# Designing a minibinder against a putative Fis-like DNA-binding protein

A lone tyrosine stood among the aliphatic and charged side chains of one largely helical surface on the target, a putative Fis-like DNA-binding protein from bacteria. The binder was a 68-residue miniprotein with two helices.

Target sequence: MKFNQVTQNKKKKFNGEGRQLGHQVSKSMRKYFKELDGENPTDIYNMVLKEVELPLLEIVMRECNDNQSKASKILGINRGTLRTKLKEHKLL

Starting binder: SEEEFERIKAQYRAAFAEVIDALFHAEPGSEEAEELLEELEELILSFMVVAAAYLKEKREERRREAAQ

Co-folded model of the target and the binder:
């Protein structure tokens, strides 16, 4: 049950590209950043990063049996960076 | 409110966890994996919109408080 099923009731357009939903969301976000009136959007980035990063780290560490070396390779980050992120999320 | 936003964040966190867990068990490059990546992208973008709306509301409240 995906939320984008609700948006299937849209007007037809010329192109059949599969990126129509992503373009509409991107335009909305650009409008929101303009409404922030030049304020720094760093808070949005940090909120999104925290909520996505936490379950990502939990799942990867579980799949790697808590092996930080394997987990860092899967995530594509160095081991020191992984250790810092694990501490920030209280997983270490 | 901050309490309502904390509930929203928890809902997104749970949704992220479901998609990420399913992605780890999907065959790389499969149709299932591609669909899961699209769902993850949609969740992320949806959360960015919600977070931006919350931050705008919070800043407007601070402006009202500073004017008092």

All structures and binding outcomes here were computed by a structure prediction model, and none was measured in an assay. Each mutant was made from, and compared with, the best design so far, called the reference. Substitutions always refer to the binder. The starting design could not be placed reliably on the target, so its side chains had no assignable contacts.

## Mutant 1: K9T, A17M, F24V and F47W

This mutant replaced Lys9, Ala17 and Phe24 in the binder's first helix and Phe47 in its second. The model estimated that the set diminished binding. Placement stayed uncertain, so contacts offered no explanation.

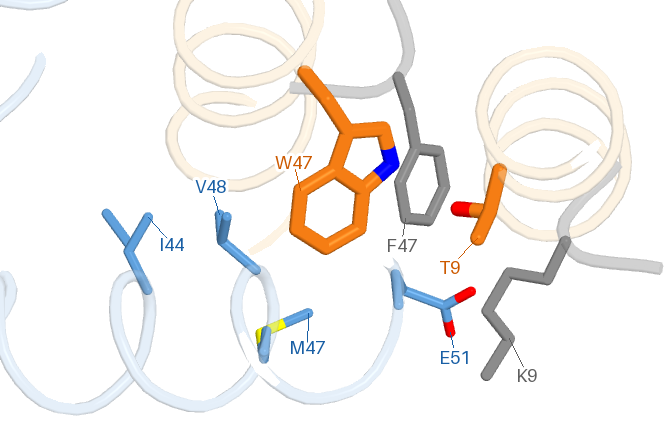
F47W and K9T with target Ile44, Met47, Val48 and Glu51, showing old side chains in gray, new ones in orange and target residues in blue. In every panel, a dashed line is a polar contact in that particular model; a bond that most other predictions lack is treated as absent in the text.

## Mutant 2: R13F, E39Y, L55A and K56V

Aromatic rings replaced Arg13 in the first helix and Glu39 in the second, where Leu55 and Lys56 also became smaller. Predicted binding got worse. Three charged residues had gone at once, but without a dependable complex their importance could not be judged.

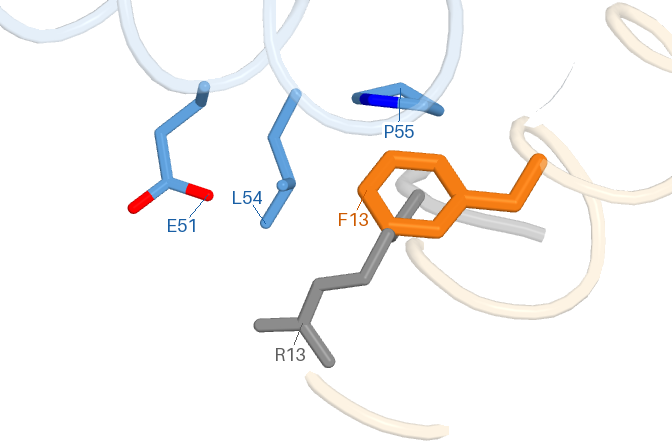
R13F with target Glu51, Leu54 and Pro55.

## Mutant 3: H25Y, F47Y, A52K and R59M

Tyrosines replaced His25 in the first helix and Phe47 in the second, while Ala52 gained a charge and Arg59 lost one. With these substitutions, recognition of the target was expected to deteriorate. No settled binding mode emerged to show why.

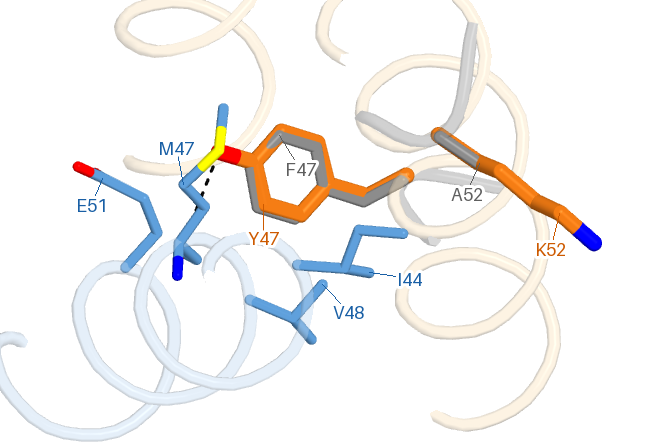
F47Y and A52K with target Ile44, Met47, Val48 and Glu51, the old binder laid onto the new pose.

## Mutant 4: K9E, F47Q, L55Q and R59K

Here the charge of Lys9 was reversed, hydrophobic Phe47 and Leu55 became glutamines, and Arg59 became lysine. This variant's modelled binding was weaker than that of the reference. Its position remained unresolved, leaving the cause open.

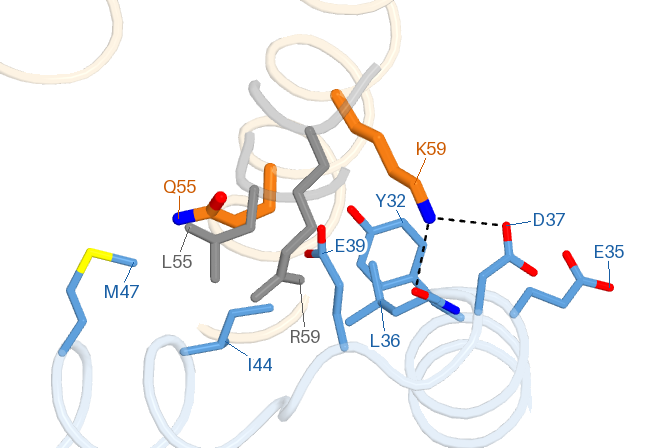
L55Q and R59K with target Tyr32, Glu35, Asp37, Glu39 and Ile44.

## Mutant 5: R13F

Arg13 in the first helix was exchanged for phenylalanine alone. Engineered into the reference, the substitution loosened predicted binding. The loss could be assigned to this position, perhaps reflecting a preference for a polar side chain, although no trustworthy contacts supported that reading.

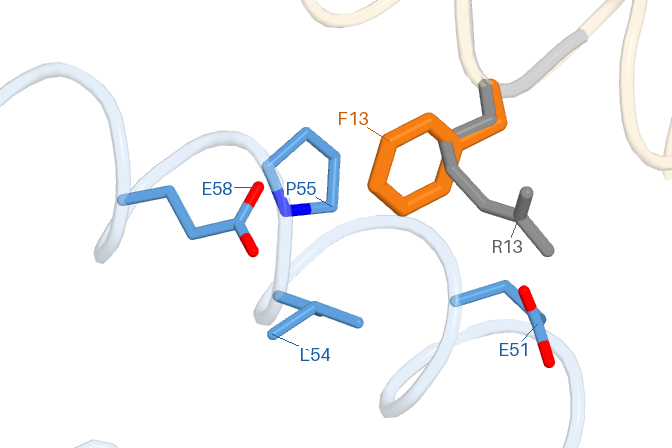
R13F with target Glu51, Leu54, Pro55 and Glu58, the old binder laid onto the new pose.

## Mutant 6: F24K

The ring of Phe24, in the first helix, gave way to a flexible, charged lysine. The computed affinity trailed that of the reference. The pose was still uncertain, but hydrophobic bulk may have been useful here.

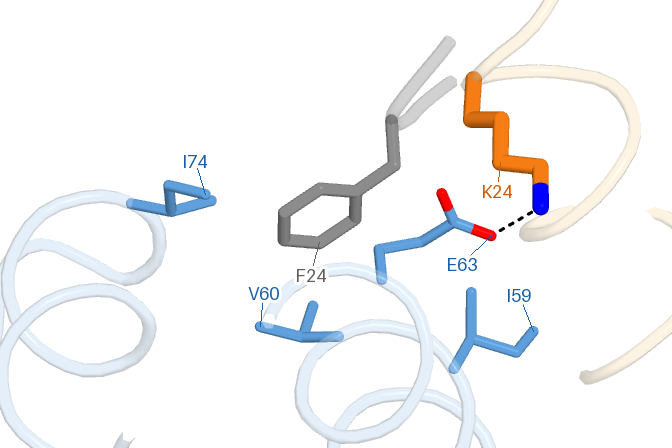
F24K with target Ile59, Val60, Glu63 and Ile74.

## Mutant 7: F24Y

The same Phe24 became tyrosine, keeping its ring and adding a hydroxyl. The model estimated that binding was essentially unchanged, and the starting design remained the reference. The contrast with lysine suggested that a ring suited this position, though no firm placement confirmed it.

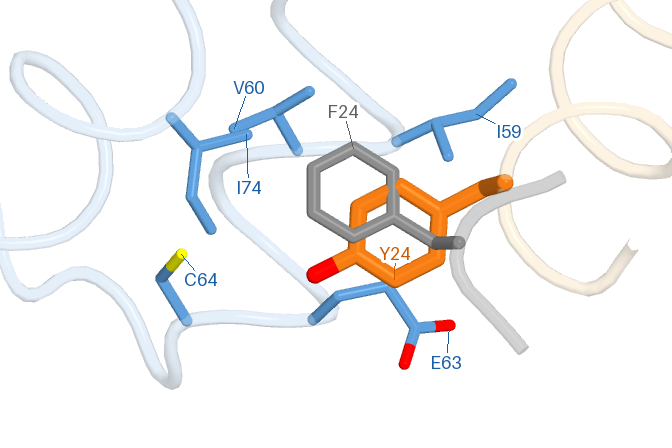
F24Y with target Ile59, Val60, Glu63, Cys64 and Ile74.

## Mutant 8: L45M, F47W, A53Y and Y54L

These substitutions redistributed bulk along the second helix, at Leu45, Phe47, Ala53 and Tyr54. Predicted binding got worse. The model again found no reliable arrangement from which to read a cause.

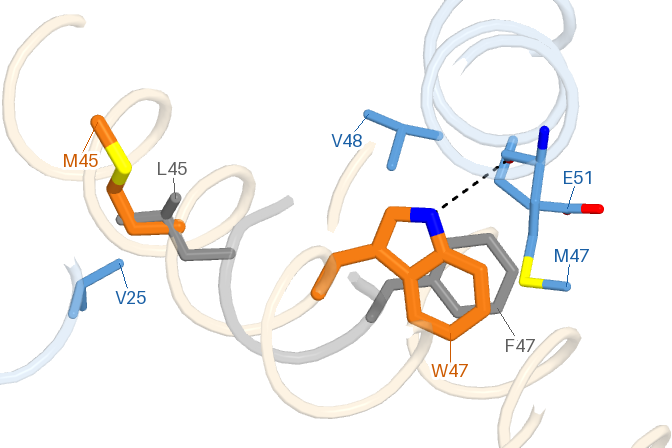
F47W and L45M with target Val25, Met47, Val48 and Glu51.

## Mutant 9: E42Q, L43M, L45V and F47R

In the second helix, Glu42 lost its charge, Leu43 became methionine, Leu45 shortened to valine and Phe47 became arginine. Recognition of the target was expected to improve, and this mutant became the reference.

The binder now took a defined position. Its Val45 rested against target Met29, while Arg47 lay along target Val48 and formed a salt bridge with target Glu51. Gln42 and Met43 made no lasting contact. Arginine can cover a hydrophobic neighbour with its stem while pairing its tip with an acid, which may have helped fix the orientation, but no variant isolated its contribution.

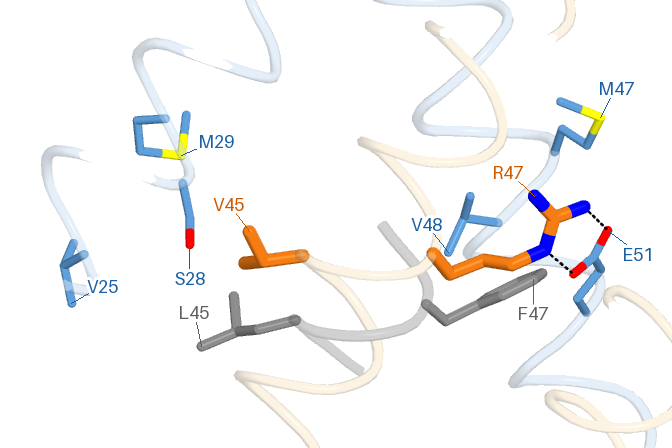
F47R and L45V with target Val25, Ser28, Met29, Met47, Val48 and Glu51.

## Mutant 10: I20Y, F24M, E38K and L55R

In the first helix, Ile20 had touched target Pro55, Leu56 and Ile59, and Phe24 had met target Ile59 and Val60. In the second, Glu38 had no steady partner, while Leu55 lay against target Glu39 and Ile44. This variant's modelled binding was far weaker than that of the reference, and the defined pose disappeared. Reshaping three hydrophobic contact residues together probably spoiled the fit.

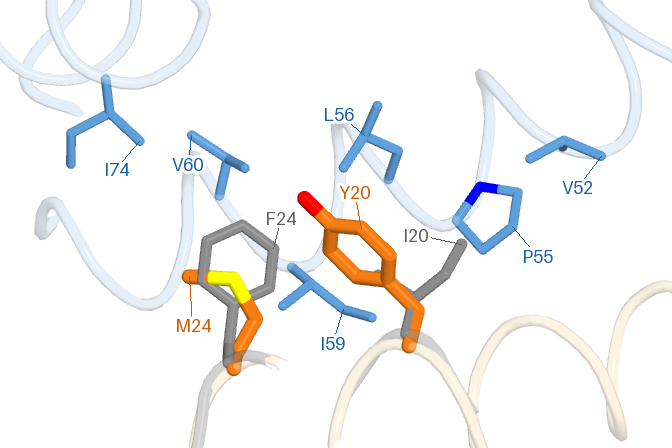
I20Y and F24M with target Pro55, Leu56, Ile59 and Val60, the variant laid onto the earlier pose.

## Mutant 11: K9Y, Q42F, L55H and R59I

Binder Lys9 had touched target Glu51, Gln42 had been free, and Leu55 had contacted target Glu39 and Ile44. Arg59 had formed salt bridges with target Asp37 and Glu39 and a hydrogen bond to the backbone of the former. Together, the substitutions loosened predicted binding, and placement became unreliable. Isoleucine could not reproduce arginine's bonds to that acidic loop, one plausible cause among several.

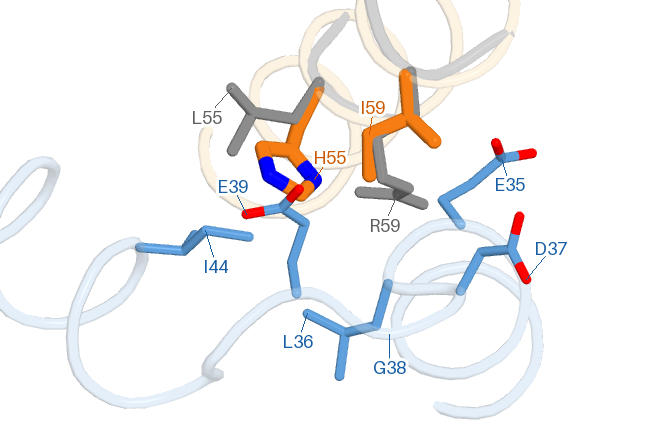
R59I and L55H with target Glu35, Asp37, Gly38, Glu39 and Ile44, the variant laid onto the earlier pose.

## Mutant 12: D21Y and F24Y

In the first helix, Asp21 had paired with target Arg62 but also sat near the like charge of target Glu63. Phe24 had contacted target Ile59 and Val60. The computed affinity with both tyrosines exceeded that of the reference, and the pair was kept.

The pose shifted, bringing binder Ala51 against target Ile44. Tyr21 met target Ile59, and Tyr24 reached target Ile59, Val60, Glu63 and Ile74. Relief of charge repulsion and broader packing probably outweighed the lost salt bridge. F24Y alone had been neutral, but in a different background, so the credit could not be divided.

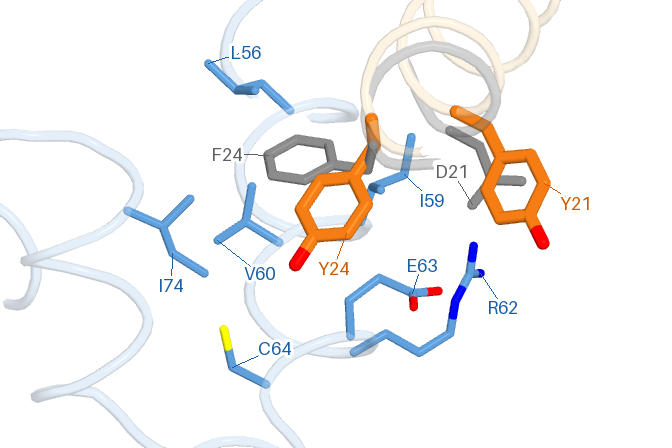
F24Y and D21Y with target Ile59, Val60, Arg62, Glu63 and Ile74.

## Mutant 13: Y21F

Binder Tyr21, which leaned on target Ile59, lost its hydroxyl. The model estimated that binding barely changed, and the reference stood. Phenylalanine kept the same partner, although binder Ala51 slipped off target Ile44. The hydroxyl apparently contributed little.

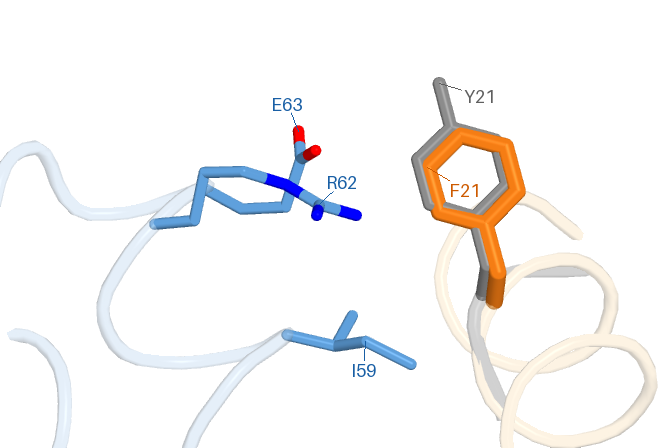
Y21F with target Ile59, Arg62 and Glu63.

## Mutant 14: E41F

Glu41, in the second helix, had made no persistent contact before becoming phenylalanine. Predicted binding got better, and the substitution was carried forward. The ring settled on target Val25, probably burying hydrophobic surface that glutamate had left unused. This single substitution paid off even though binder Ala51 lost contact with target Ile44.

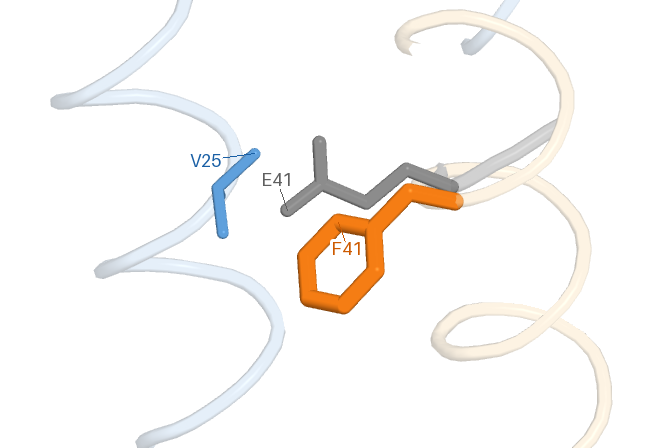
E41F with target Val25.

## Mutant 15: Y21Q, E38L, E39W and K56R

Binder Tyr21 had touched target Ile59, and Glu38 had touched target Leu21. Binder Glu39 had no steady partner, and Lys56 only grazed target Glu35 and Asp37. Recognition of the target was expected to improve with this set, which became the reference.

Gln21 stayed against target Ile59 and added hydrogen bonds to target Arg62 and Glu63; an amide can both accept and donate, suiting those opposite charges. Leu38 and Trp39 covered target Leu21, and Arg56 formed a salt bridge with target Glu35. Elsewhere, binder Phe16 reached target Glu51, while Gln42 met target Gln24 and hydrogen-bonded to the backbone of target Val25. Any of these could have contributed.

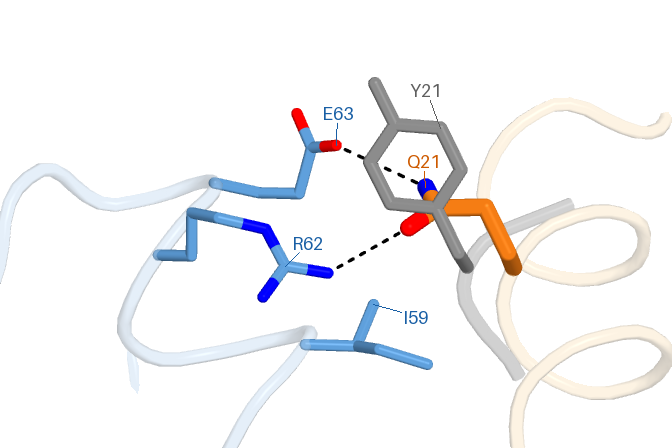
Y21Q with target Ile59, Arg62 and Glu63.

## Mutant 16: F16H, L38F, R47K and A53G

Binder Phe16 had contacted target Glu51 and Val52, and Leu38 had covered target Leu21. Arg47 had engaged target Val48 and Glu51, while Ala53 brushed target Glu35. This variant's modelled binding was far weaker than that of the reference, with no dependable pose. Altered packing, lysine's shorter reach or a helix destabilized by glycine might each have been responsible.

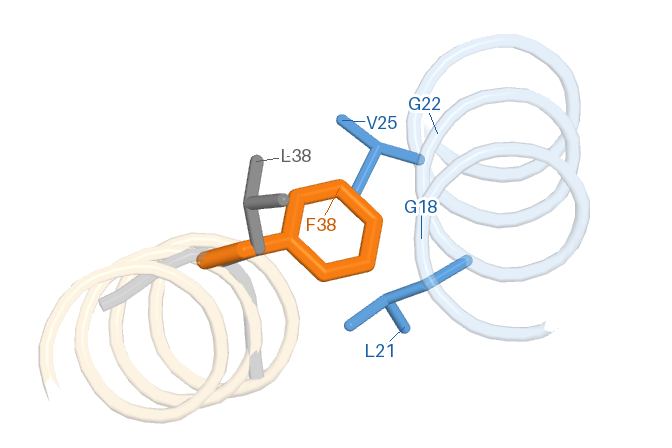
L38F with target Gly18, Leu21, Gly22 and Val25, the variant laid onto the earlier pose.

## Mutant 17: R13M, E34V, M48V and A52K

Binder Arg13 had touched target Leu54 and paired with target Glu58, whereas Glu34 had been free. Met48 had nestled among target Tyr32, Ile44 and Val48, and Ala52 against target Tyr32, Glu35 and Leu36. The substitutions greatly loosened predicted binding, leaving placement uncertain. Valine may have left a cavity beside the target's tyrosine while lysine crowded it, and methionine could not keep Arg13's salt bridge.

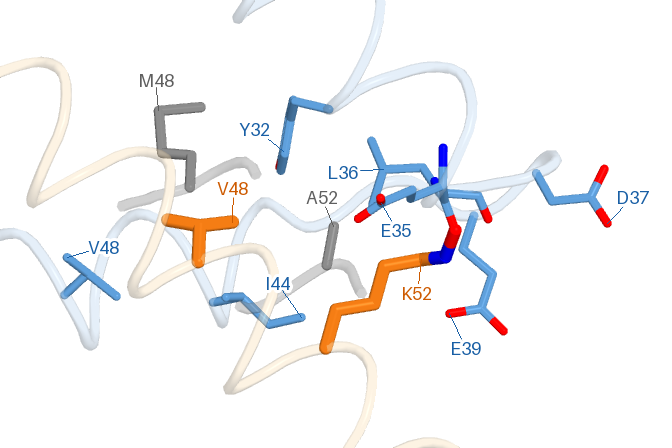
A52K and M48V with target Tyr32, Glu35, Leu36, Ile44 and Val48.

## Mutant 18: R13H, S46E, A51V and R63E

Arg13 again started against target Leu54 and Glu58. In the second helix, Ala51 only skimmed target Ile44 and Met47, and neither Ser46 nor Arg63 had a regular partner. The computed affinity exceeded that of the reference, and all four substitutions were kept.

His13 contacted target Leu54 and Pro55 and hydrogen-bonded to target Glu58, something neither phenylalanine nor methionine could offer. Val51 sat firmly against target Ile44 and Met47, Glu46 grazed target Ser28, and binder Glu63 stayed free. Closer packing at positions 13 and 51 plausibly outweighed the packing lost between binder Phe16 and target Glu51 and between binder Arg59 and target Glu39.

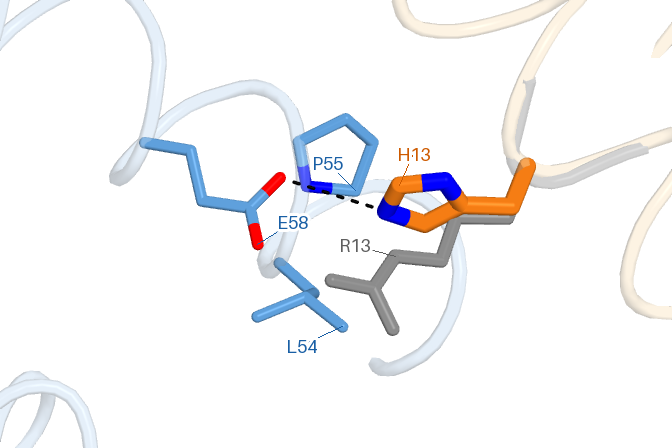
R13H with target Leu54, Pro55 and Glu58.

## Mutant 19: E31R, L40R, F41I and E46L

In the second helix, Glu31 had no steady contact, Leu40 and Glu46 lightly touched target Val52 and Ser28 respectively, and Phe41 covered target Val25. The model estimated that these substitutions sharply diminished binding, and it could no longer place the binder reliably. Removing the useful ring and putting a charge near a target valine were likely, but unseparated, causes.

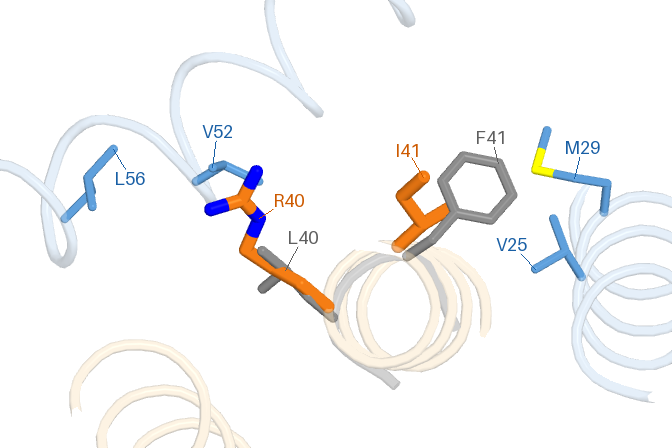
L40R and F41I with target Val25, Met29, Val52 and Leu56.

## What this target wants from a binder

Mutant 18 was the best design overall, with a confidently modelled interface and far better predicted binding than the start.

Final binder: SEEEFERIKAQYHAAFAEVIQALYHAEPGSEEAEELLLWLFQMIVERMVVVAAYLREKREEREREAAQ

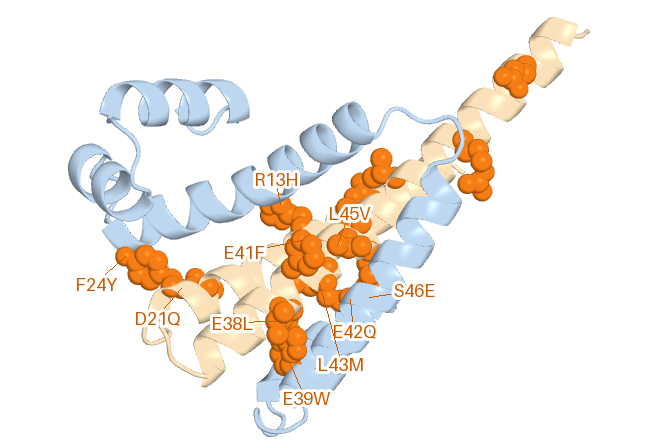
The final complex, with the target in pale blue, the binder in pale orange and side chains differing from the start as orange spheres.

The predictions favored a hydrophobic stripe along each binder helix. On the second, Leu38 and Trp39 covered target Leu21, Phe41 covered target Val25, and Val45 met target Met29. Met48, Val49 and the small Ala52 surrounded target Tyr32, while Val51 and Leu55 met target Ile44. On the first, Phe16, Ile20 and Tyr24 followed the target surface from Val52 through Pro55 and Ile59 to Ile74.

Around these stripes, the predictions favored matched polar groups: binder Arg47, Arg56 and Arg59 opposite target Glu51, Glu35 and Glu39 respectively, a hydrogen-bond donor at position 13 for target Glu58, and neutral glutamines at positions 21 and 42.

They argued against phenylalanine at binder position 13 and lysine at position 24, both tested alone before the pose was defined. More tentatively, since the evidence came from grouped substitutions, they disfavored an acid at position 21, charges at positions 40, 52 and 55, smaller side chains at positions 41 and 48, and loss of the arginines facing the target's acids.